Side-chain swaps in a minibinder against an SDR family oxidoreductase

The target, an SDR family NAD(P)-dependent oxidoreductase from Oscillatoriales, had the sequence: MNDYRRLWETNVFGVLSTIYATLDDLKKTQGRLVIISSVKSYLALSGDSPYSMSKFAIRALCESLSQELAPHGVSVTHICPGYVATEIRQLDNQGIWHSDWQDPISPRLIISAEETAKQIVKAISRRQREQVITNYGKLIVLIKRHMPWLLSLLISKFKIKVASKPSPIKH

The starting design, a minibinder of 67 residues, had the sequence: MDEEEFDKVIHLIDADEELAKKILKEFAEENGLDYEKLLSSLEYDPEDDSAEAYVEKDGKVFRFRFQ

Modelled complex:
């Protein structure tokens, strides 16, 4: 229960408070609101429900706000990255950097922070409502939108589950 | 600040620091803005855990907000 409360407070109510703090400035300037979410706003895996539930809620918020703020010239861009290669994935819970940690996430699933930033800036410039980062993320979203029963079947058949955090490299 | 007017506002929510800096750099390059001036203008507000950066170009003030 504490994981659900903590993630909801951070990922949902924290985001709401942040938006309200700048809403007038965004309207005055026809500004651009950009929310970094996750492909998990479309994909709920076993062991990940506190996180994915909060991201589903953020997707709904982005969709509603995009419609509400469009008359004011304000764009809301919902960004769905997958796994991004950043230094933060090699920090431990105490914030100590471990360059020797091995990331258990397949290298094919990890995209560089530079490439991610390029796609985000393009989406901001175009005032896009959504940008899914990575081809596998785009495929997941496509399946979820058009054949949700197939996505559920694939998850069940292959017993797909949440990925582990990076851990120390064994010697 | 209530005394300043901004011509362009971009509010970025939930980007980690490394990603946020790369987004700022890429945006500055696309729009011909001075990235180093944006970085030097960065002000952190511990009350709401936000950071703001701004730069002027062609008489217009760009404001980036991160949270």
């Amino acid at each position: 229960m504490n994981d659900y409360r903590r993630l909801w407070e951070t990922n949902v109510f924290g985001v709401l408070s942040t938006i309200y703090a700048t809403l007038d400035d965004l309207k005055k300037t026809q500004g651009r609101l950009v929310i970094i979410s996750s492909v998990k706003s479309y994909l709920a895996l076993s062991g990940d429900s506190p996180y994915s539930m909060s991201k589903f809620a953020i997707r709904a918020l982005c969709e509603s706000l995009s419609q509400e703020l469009a008359p004011h010239g304000v764009s809301v861009t919902h960004i769905c990255p997958g796994y991004v290669a950043t230094e933060i994935r090699q920090l431990d819970n105490q914030g100590i950097w471990h360059s020797d940690w091995q990331d258990p996430i397949s290298p094919r699933l990890i995209i560089s922070a530079e490439e991610t930033a390029k796609q985000i800036v393009k989406a901001i410039s175009r005032r896009q409502r959504e940008q899914v980062i990575t081809n596998y993320g785009k495929l997941i979203v496509l399946i979820k939108r058009h054949m949700p029963w197939l996505l559920s079947l694939l998850i069940s058949k292959f017993k797909i589950k949440v990925a582990s955090k990076p851990s120390p490299i064994k010697h | 600040m209530d005394e300043e007017e901004f011509d362009k506002v971009i509010h970025l929510i939930d980007a980690d620091e490394e990603l946020a800096k790369k987004i700022l750099k890429e945006f500055a390059e696309e729009n011909g803005l001075d990235y180093e001036k944006l970085l030097s203008s960065l002000e952190y507000d511990p009350e709401d855990d936000s950071a703001e950066a701004y730069v002027e170009k062609d008489g217009k003030v760009f404001r980036f907000r991160f949270q």

At the site, the binder's first strand paired with the target strand running from Arg32 to Ile36, with some side chains reaching the target helix bearing Thr18, Thr22 and Asp25. The binder's first helix lay against another target helix, around Ala117, Ile120 and Val121. All structures and binding outcomes here were computed, and none was measured. Each step was made on, and compared with, the working design, meaning the best one so far.

The first step swapped Lys22 to His and Ile23 to Glu in the binder's first helix, and the result was predicted to bind much more weakly. His22 kept the lysine's contacts with the target's Ala113 and Glu114. Glu23 likewise stayed against the target's Ala117 and Ile120, but placed a carboxylate on a nonpolar surface, the likelier source of the loss. The binder's Phe27 also left target Val121, and a new salt bridge from binder Asp14 to target Lys55 did not compensate.

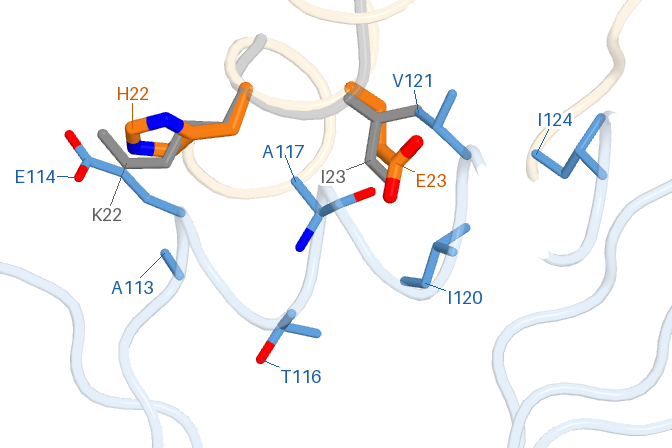
Lys22 to His and Ile23 to Glu near target Ala113, Glu114, Ala117 and Ile120, with old side chains gray, new ones orange and target residues blue. These views use one predicted model apiece and draw its polar contacts as dashes; the description keeps to bonds found in a majority of the models.

Swapping Leu19 to Phe and Lys22 to Arg in the same helix gave a poorer predicted binder. Leu19 had rested on the target's Thr116 and Ala117, whereas the phenylalanine met Ala113, Thr116 and Ile120. Arg22 kept the lysine's partners and added target Ala117. The larger side chains may have fitted less well between the helices, though neither was tested alone.

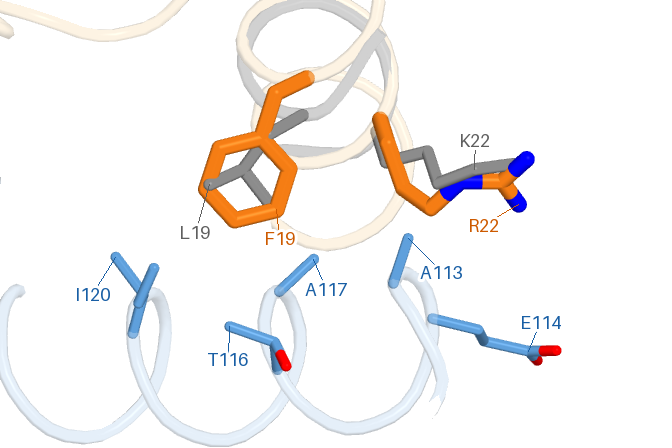
Leu19 to Phe and Lys22 to Arg beside target Ala113, Glu114, Thr116, Ala117 and Ile120.

With Ile13 to Ala and Asp14 to Glu, at the end of the first strand, the design was expected to be a weaker binder. Ile13 had nestled among the target's Val15, Thr18, Leu33 and Ile35, with backbone hydrogen bonds to Val34 and Ile36. Alanine lost all of these and only grazed target Asn11. Glu14 traded the target's Ile36 for Lys55 and a hydrogen bond to Tyr51. Removing a branched hydrophobic anchor probably loosened the strand pairing.

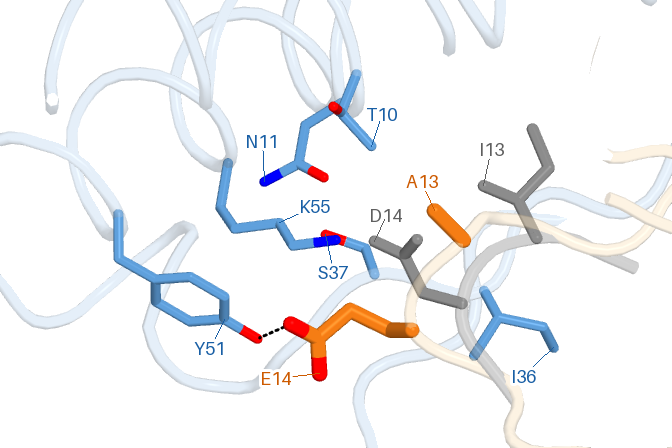
Ile13 to Ala and Asp14 to Glu near target Asn11, Ile36, Tyr51 and Lys55, with the old binder overlaid on the new pose.

Val9 to Leu, near the start of that strand, left predicted binding about the same. Valine had touched the target's Leu26 and Thr29 and formed a backbone hydrogen bond with Arg32. Leucine made no consistent contact, and the binder adopted a different pose, so the step said little about local fit. The working design remained the starting one.

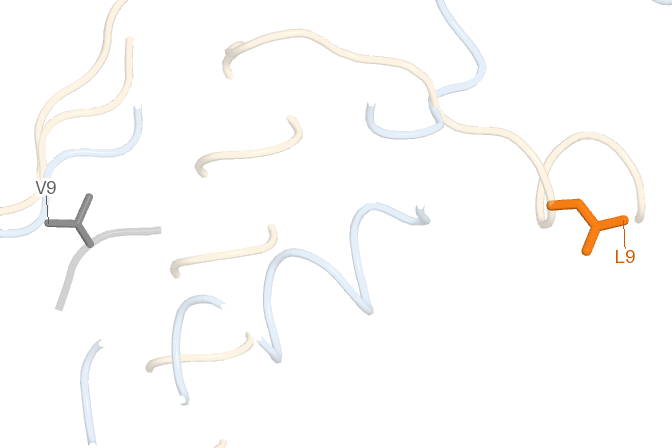
Val9 to Leu, with the old binder overlaid on the new pose and no target residue near enough to draw.

The swap of Leu12 to Val, in the middle of the strand, was predicted to make the design bind more tightly. Both residues lay against the target's Val34 and Ile36, so the contacts did not explain the gain. Valine's beta-branched side chain favors strand geometry and may have steadied the pairing. Val12 was carried into the working design.

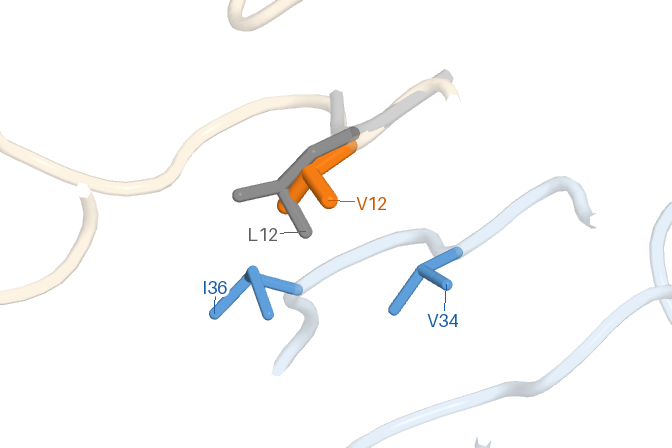
Leu12 to Val against target Val34 and Ile36.

His11 to Tyr in the strand, together with Ile23 to His in the helix, produced a far poorer predicted binder. His11 had sat against the target's Thr18, Thr22 and Leu33, hydrogen bonding to Thr22 and, through its backbone, to Arg32 and Val34. The variant could not be placed on the target with confidence, so its contacts were unknown. Tyrosine may have been too bulky, histidine too polar for the patch at target Ala117 and Ile120, or both.

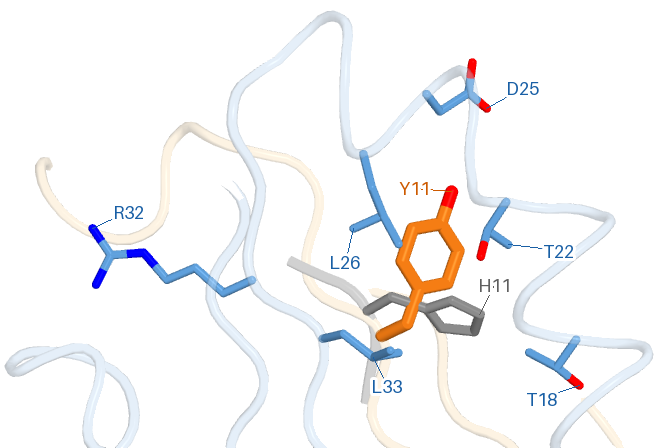
His11 to Tyr among target Thr18, Thr22, Arg32 and Leu33.

The next step, Glu18 to Met and Ile23 to Trp in the first helix, was expected to yield a much weaker binder. Glu18 had only brushed target Ala113, and methionine found no lasting partner. Trp23 retained the target's Ala117 and Ile120 and spread onto Val121 and Ile124, while binder Asp14 again formed a salt bridge with target Lys55. The indole was plausibly too large for the space between the helices, suggesting that size mattered here as well as hydrophobicity.

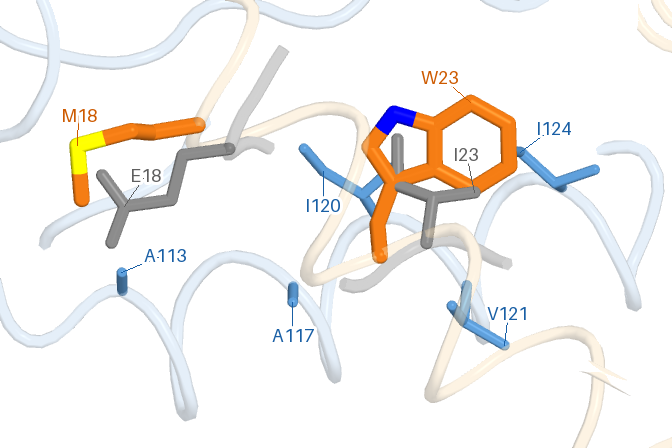
Glu18 to Met and Ile23 to Trp facing target Ala113, Ala117, Ile120, Val121 and Ile124.

Farther along the helix, Glu26 to Ala and Glu30 to Pro made little difference to predicted binding. Ala26 kept the glutamate's contacts with the target's Lys118 and Val121 and added Ala117, while Pro30 gave up a glancing contact with Val121 and Ser125. The binder's Phe6 and Val9 also reached target Asp25. Neither acidic side chain appeared essential, and the swaps were not kept.

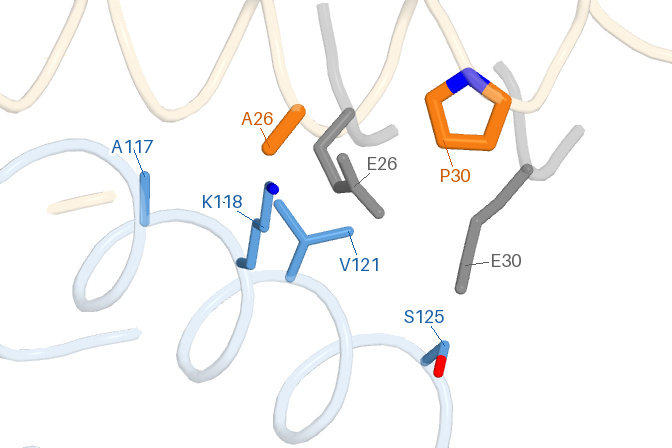
Glu26 to Ala and Glu30 to Pro near target Ala117, Lys118, Val121 and Ser125.

Phe27 to Tyr in the first helix and Gln67 to Asn in the fourth strand made a better predicted binder. Tyr27 rested on target Val121 as phenylalanine had, and Asn67 stayed on target Thr18. One swap added a hydroxyl to the ring and the other shortened an amide side chain, but the unchanged partners offered no explanation and neither swap could be credited alone. Both joined the working design.

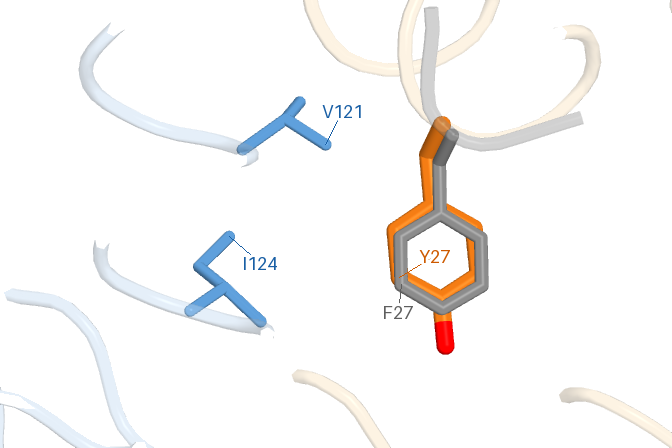
Phe27 to Tyr beside target Val121 and Ile124.

After Lys22 to Leu in the first helix and Tyr35 to Phe in the second, the design was expected to bind about as well as before. Leucine stayed against the target's Ala113 and Glu114 but could not form the lysine's salt bridge with Glu114. Binder position 35 had no regular contact with either ring. An exposed salt bridge competes with water, which may be why this one seemed dispensable.

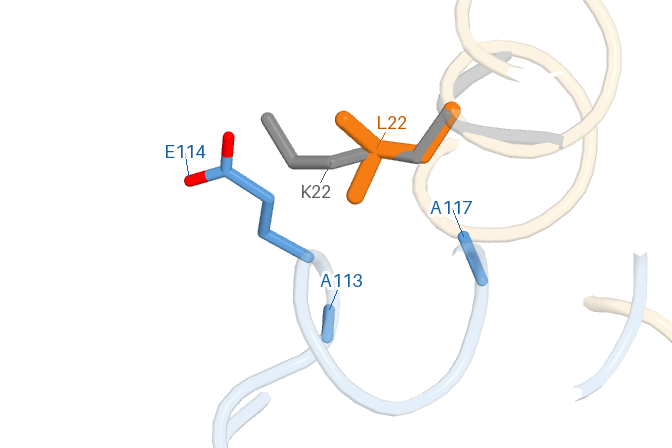
Lys22 to Leu near target Ala113, Glu114 and Ala117.

Pairing Lys22 to Leu with Arg63 to Phe, in the fourth strand, also left predicted binding essentially unchanged. The salt bridges to the target's Glu114 and Asp25 both disappeared, Phe63 found no stable partner, and binder Arg65 came away from target Thr22. The interface evidently depended little on these charge pairs, and the working design stood.

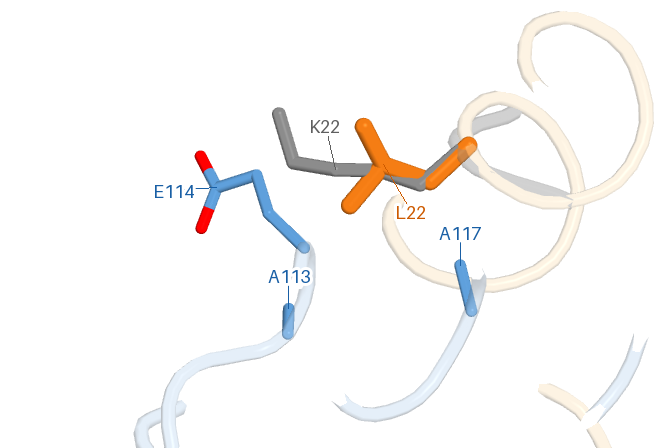
Lys22 to Leu with target Ala113, Glu114 and Ala117.

Val9 to Phe and His11 to Asn, both in the first strand, gave a comparable predicted binder. Phe9 kept the valine's contacts and extended to the target's Thr22 and Asp25, and binder Phe6 settled on target Asp25 and Thr29. Asn11 preserved the histidine's hydrogen bonds but no longer packed against target Thr18 or Thr22. The binder's Ile13 and Asp14 also lost touch with target Ile19 and Ile36, respectively. Gains and losses may have cancelled, and neither swap was retained.

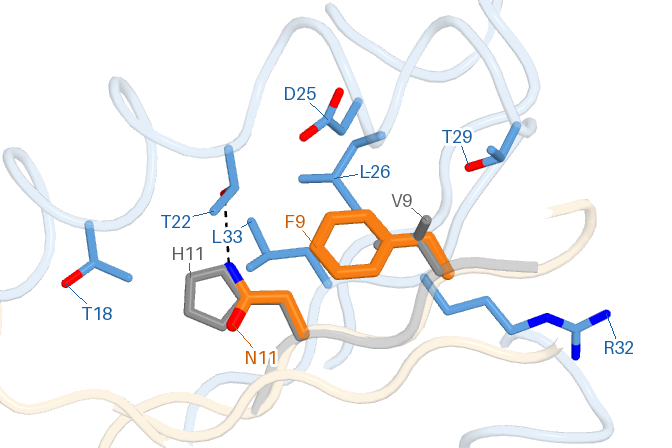
Val9 to Phe and His11 to Asn among target Thr18, Thr22, Asp25, Leu26, Thr29 and Leu33.

Predicted binding hardly moved with His11 to Gln and Asp14 to Gly. Glutamine maintained the histidine's packing and backbone pairing but lacked its hydrogen bond to target Thr22, while Gly14, in the loop after the strand, scarcely reached target Ile36. The hydrogen bond therefore seemed optional when a polar side chain of similar size filled the space.

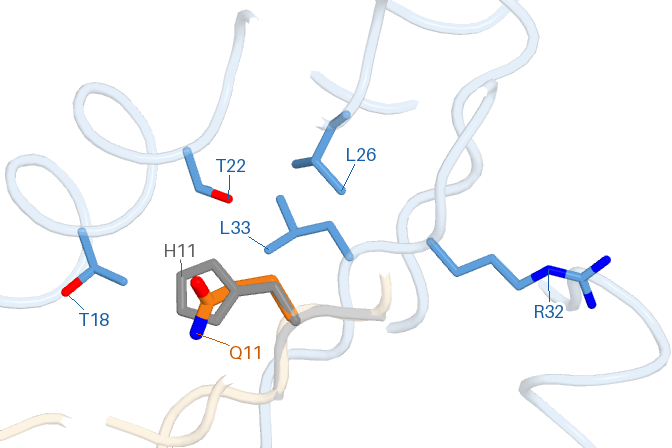
His11 to Gln near target Thr18, Thr22, Arg32 and Leu33.

Asp7 to Thr, in the loop before the first strand, and Arg65 to Lys, in the fourth strand, were likewise predicted to be neutral. Thr7 sat more firmly on target Thr29 than aspartate had, whereas the shorter Lys65 largely withdrew from target Thr22. Binder Glu4 gained a contact with target Gln30, and binder Val9 lost target Leu26. These small exchanges apparently balanced, and the working design was unchanged.

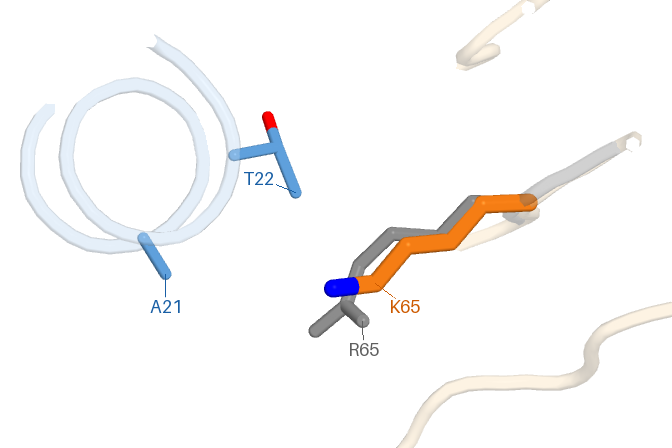
Arg65 to Lys beside target Ala21 and Thr22.

With Glu4 to His in the N-terminal loop and Val9 to Phe in the strand, the design was expected to be a stronger binder. Position 4 had no persistent contact before or after. Phe9 again covered the target's Thr22, Asp25, Leu26 and Thr29, and binder Phe6 again met Asp25 and Thr29, this time with His11 in place. The broader aromatic packing was the more visible explanation, but an unfavorable approach of binder Lys8 to target Arg32 also vanished, and a contribution from His4 could not be excluded. Both swaps were carried forward.

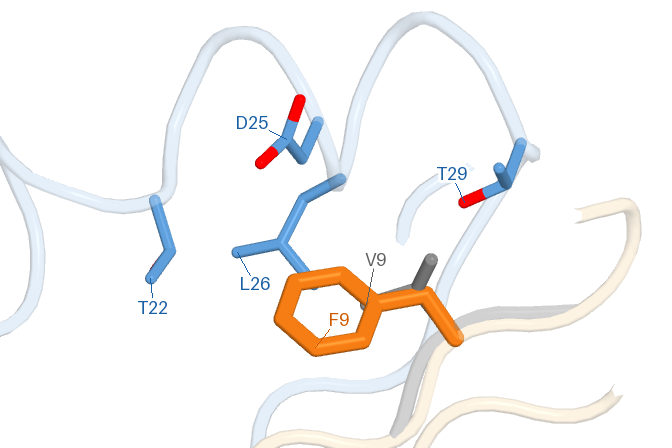
Val9 to Phe against target Thr22, Asp25, Leu26 and Thr29.

Lys22 to Leu with Glu30 to Asp, both in the first helix, was predicted to bind about as tightly as the new working design. Leu22 once more kept the packing on target Ala113 and Glu114 without the salt bridge, and Asp30 only skimmed target Val121.

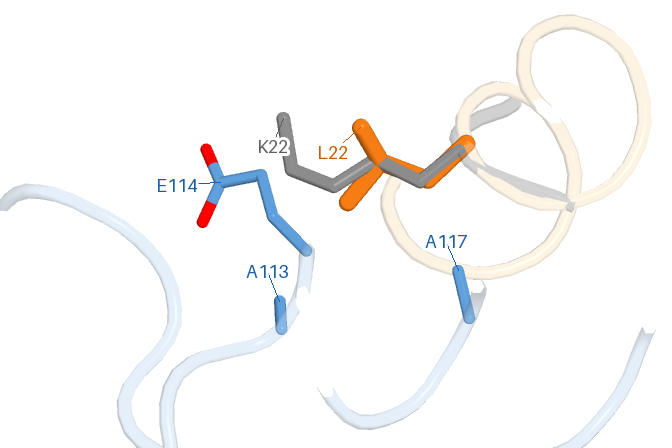
Lys22 to Leu facing target Ala113, Glu114 and Ala117.

Glu30 to Asp alone made no appreciable difference to predicted binding either. Shortening the side chain removed only a faint contact with target Ser125, as suited a position at the rim of the interface. By comparison with the previous step, Leu22 was also close to neutral.

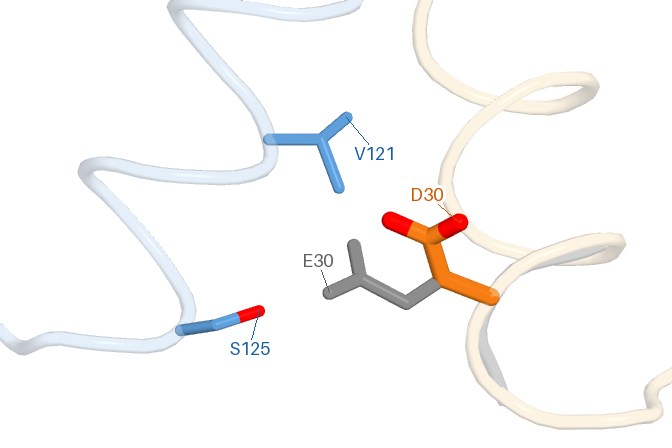
Glu30 to Asp near target Val121 and Ser125.

Phe6 to Tyr in the N-terminal loop and His11 to Gln in the strand gave a similar predicted binder. The more polar Tyr6 left target Asp25 and stayed only loosely near Thr29. Gln11 held the backbone pairing and the target's Thr18 and Leu33 but lost Thr22. These losses were apparently tolerated, though neither swap was adopted.

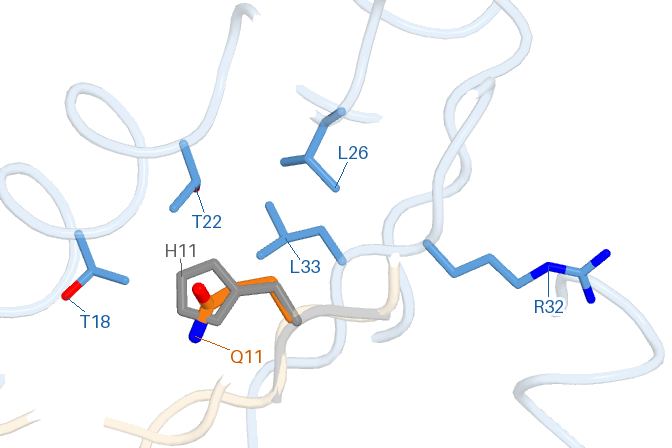
His11 to Gln with target Thr18, Thr22, Arg32 and Leu33.

The best design overall carried Glu4 to His, Val9 to Phe, Leu12 to Val, Phe27 to Tyr and Gln67 to Asn. It was predicted to bind much more tightly than the starting design, with a confidently modelled interface.

Its sequence was: MDEHEFDKFIHVIDADEELAKKILKEYAEENGLDYEKLLSSLEYDPEDDSAEAYVEKDGKVFRFRFN

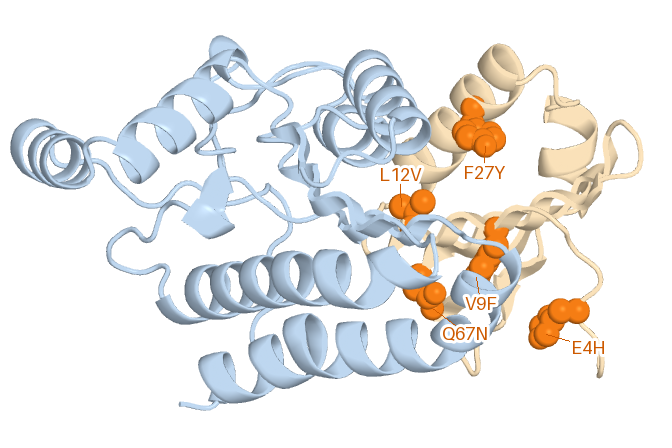
The whole final complex, with the target pale blue, the binder pale orange and side chains that differ from the start as orange spheres.

Taken together, the predictions favored a binder strand paired with the target from Arg32 to Ile36, carrying valine at position 12 and a branched hydrophobic anchor at Ile13. Phenylalanine suited position 9, over the target's Thr22 to Thr29, in the company of His4 and His11. Position 11 accepted the moderately sized polar residues histidine, glutamine and asparagine. On the binder's helix, the predictions favored aliphatic Leu19 and Ile23 against target Ala117 and Ile120, and Tyr27 on Val121, introduced alongside Asn67. Binder positions 26 and 30, and the salt bridges from 22 and 63, mattered little. The choices to avoid, although each was tested only alongside another swap, were charged, polar or very bulky residues at 23, alanine at 13, tyrosine at 11, and Phe19 combined with Arg22.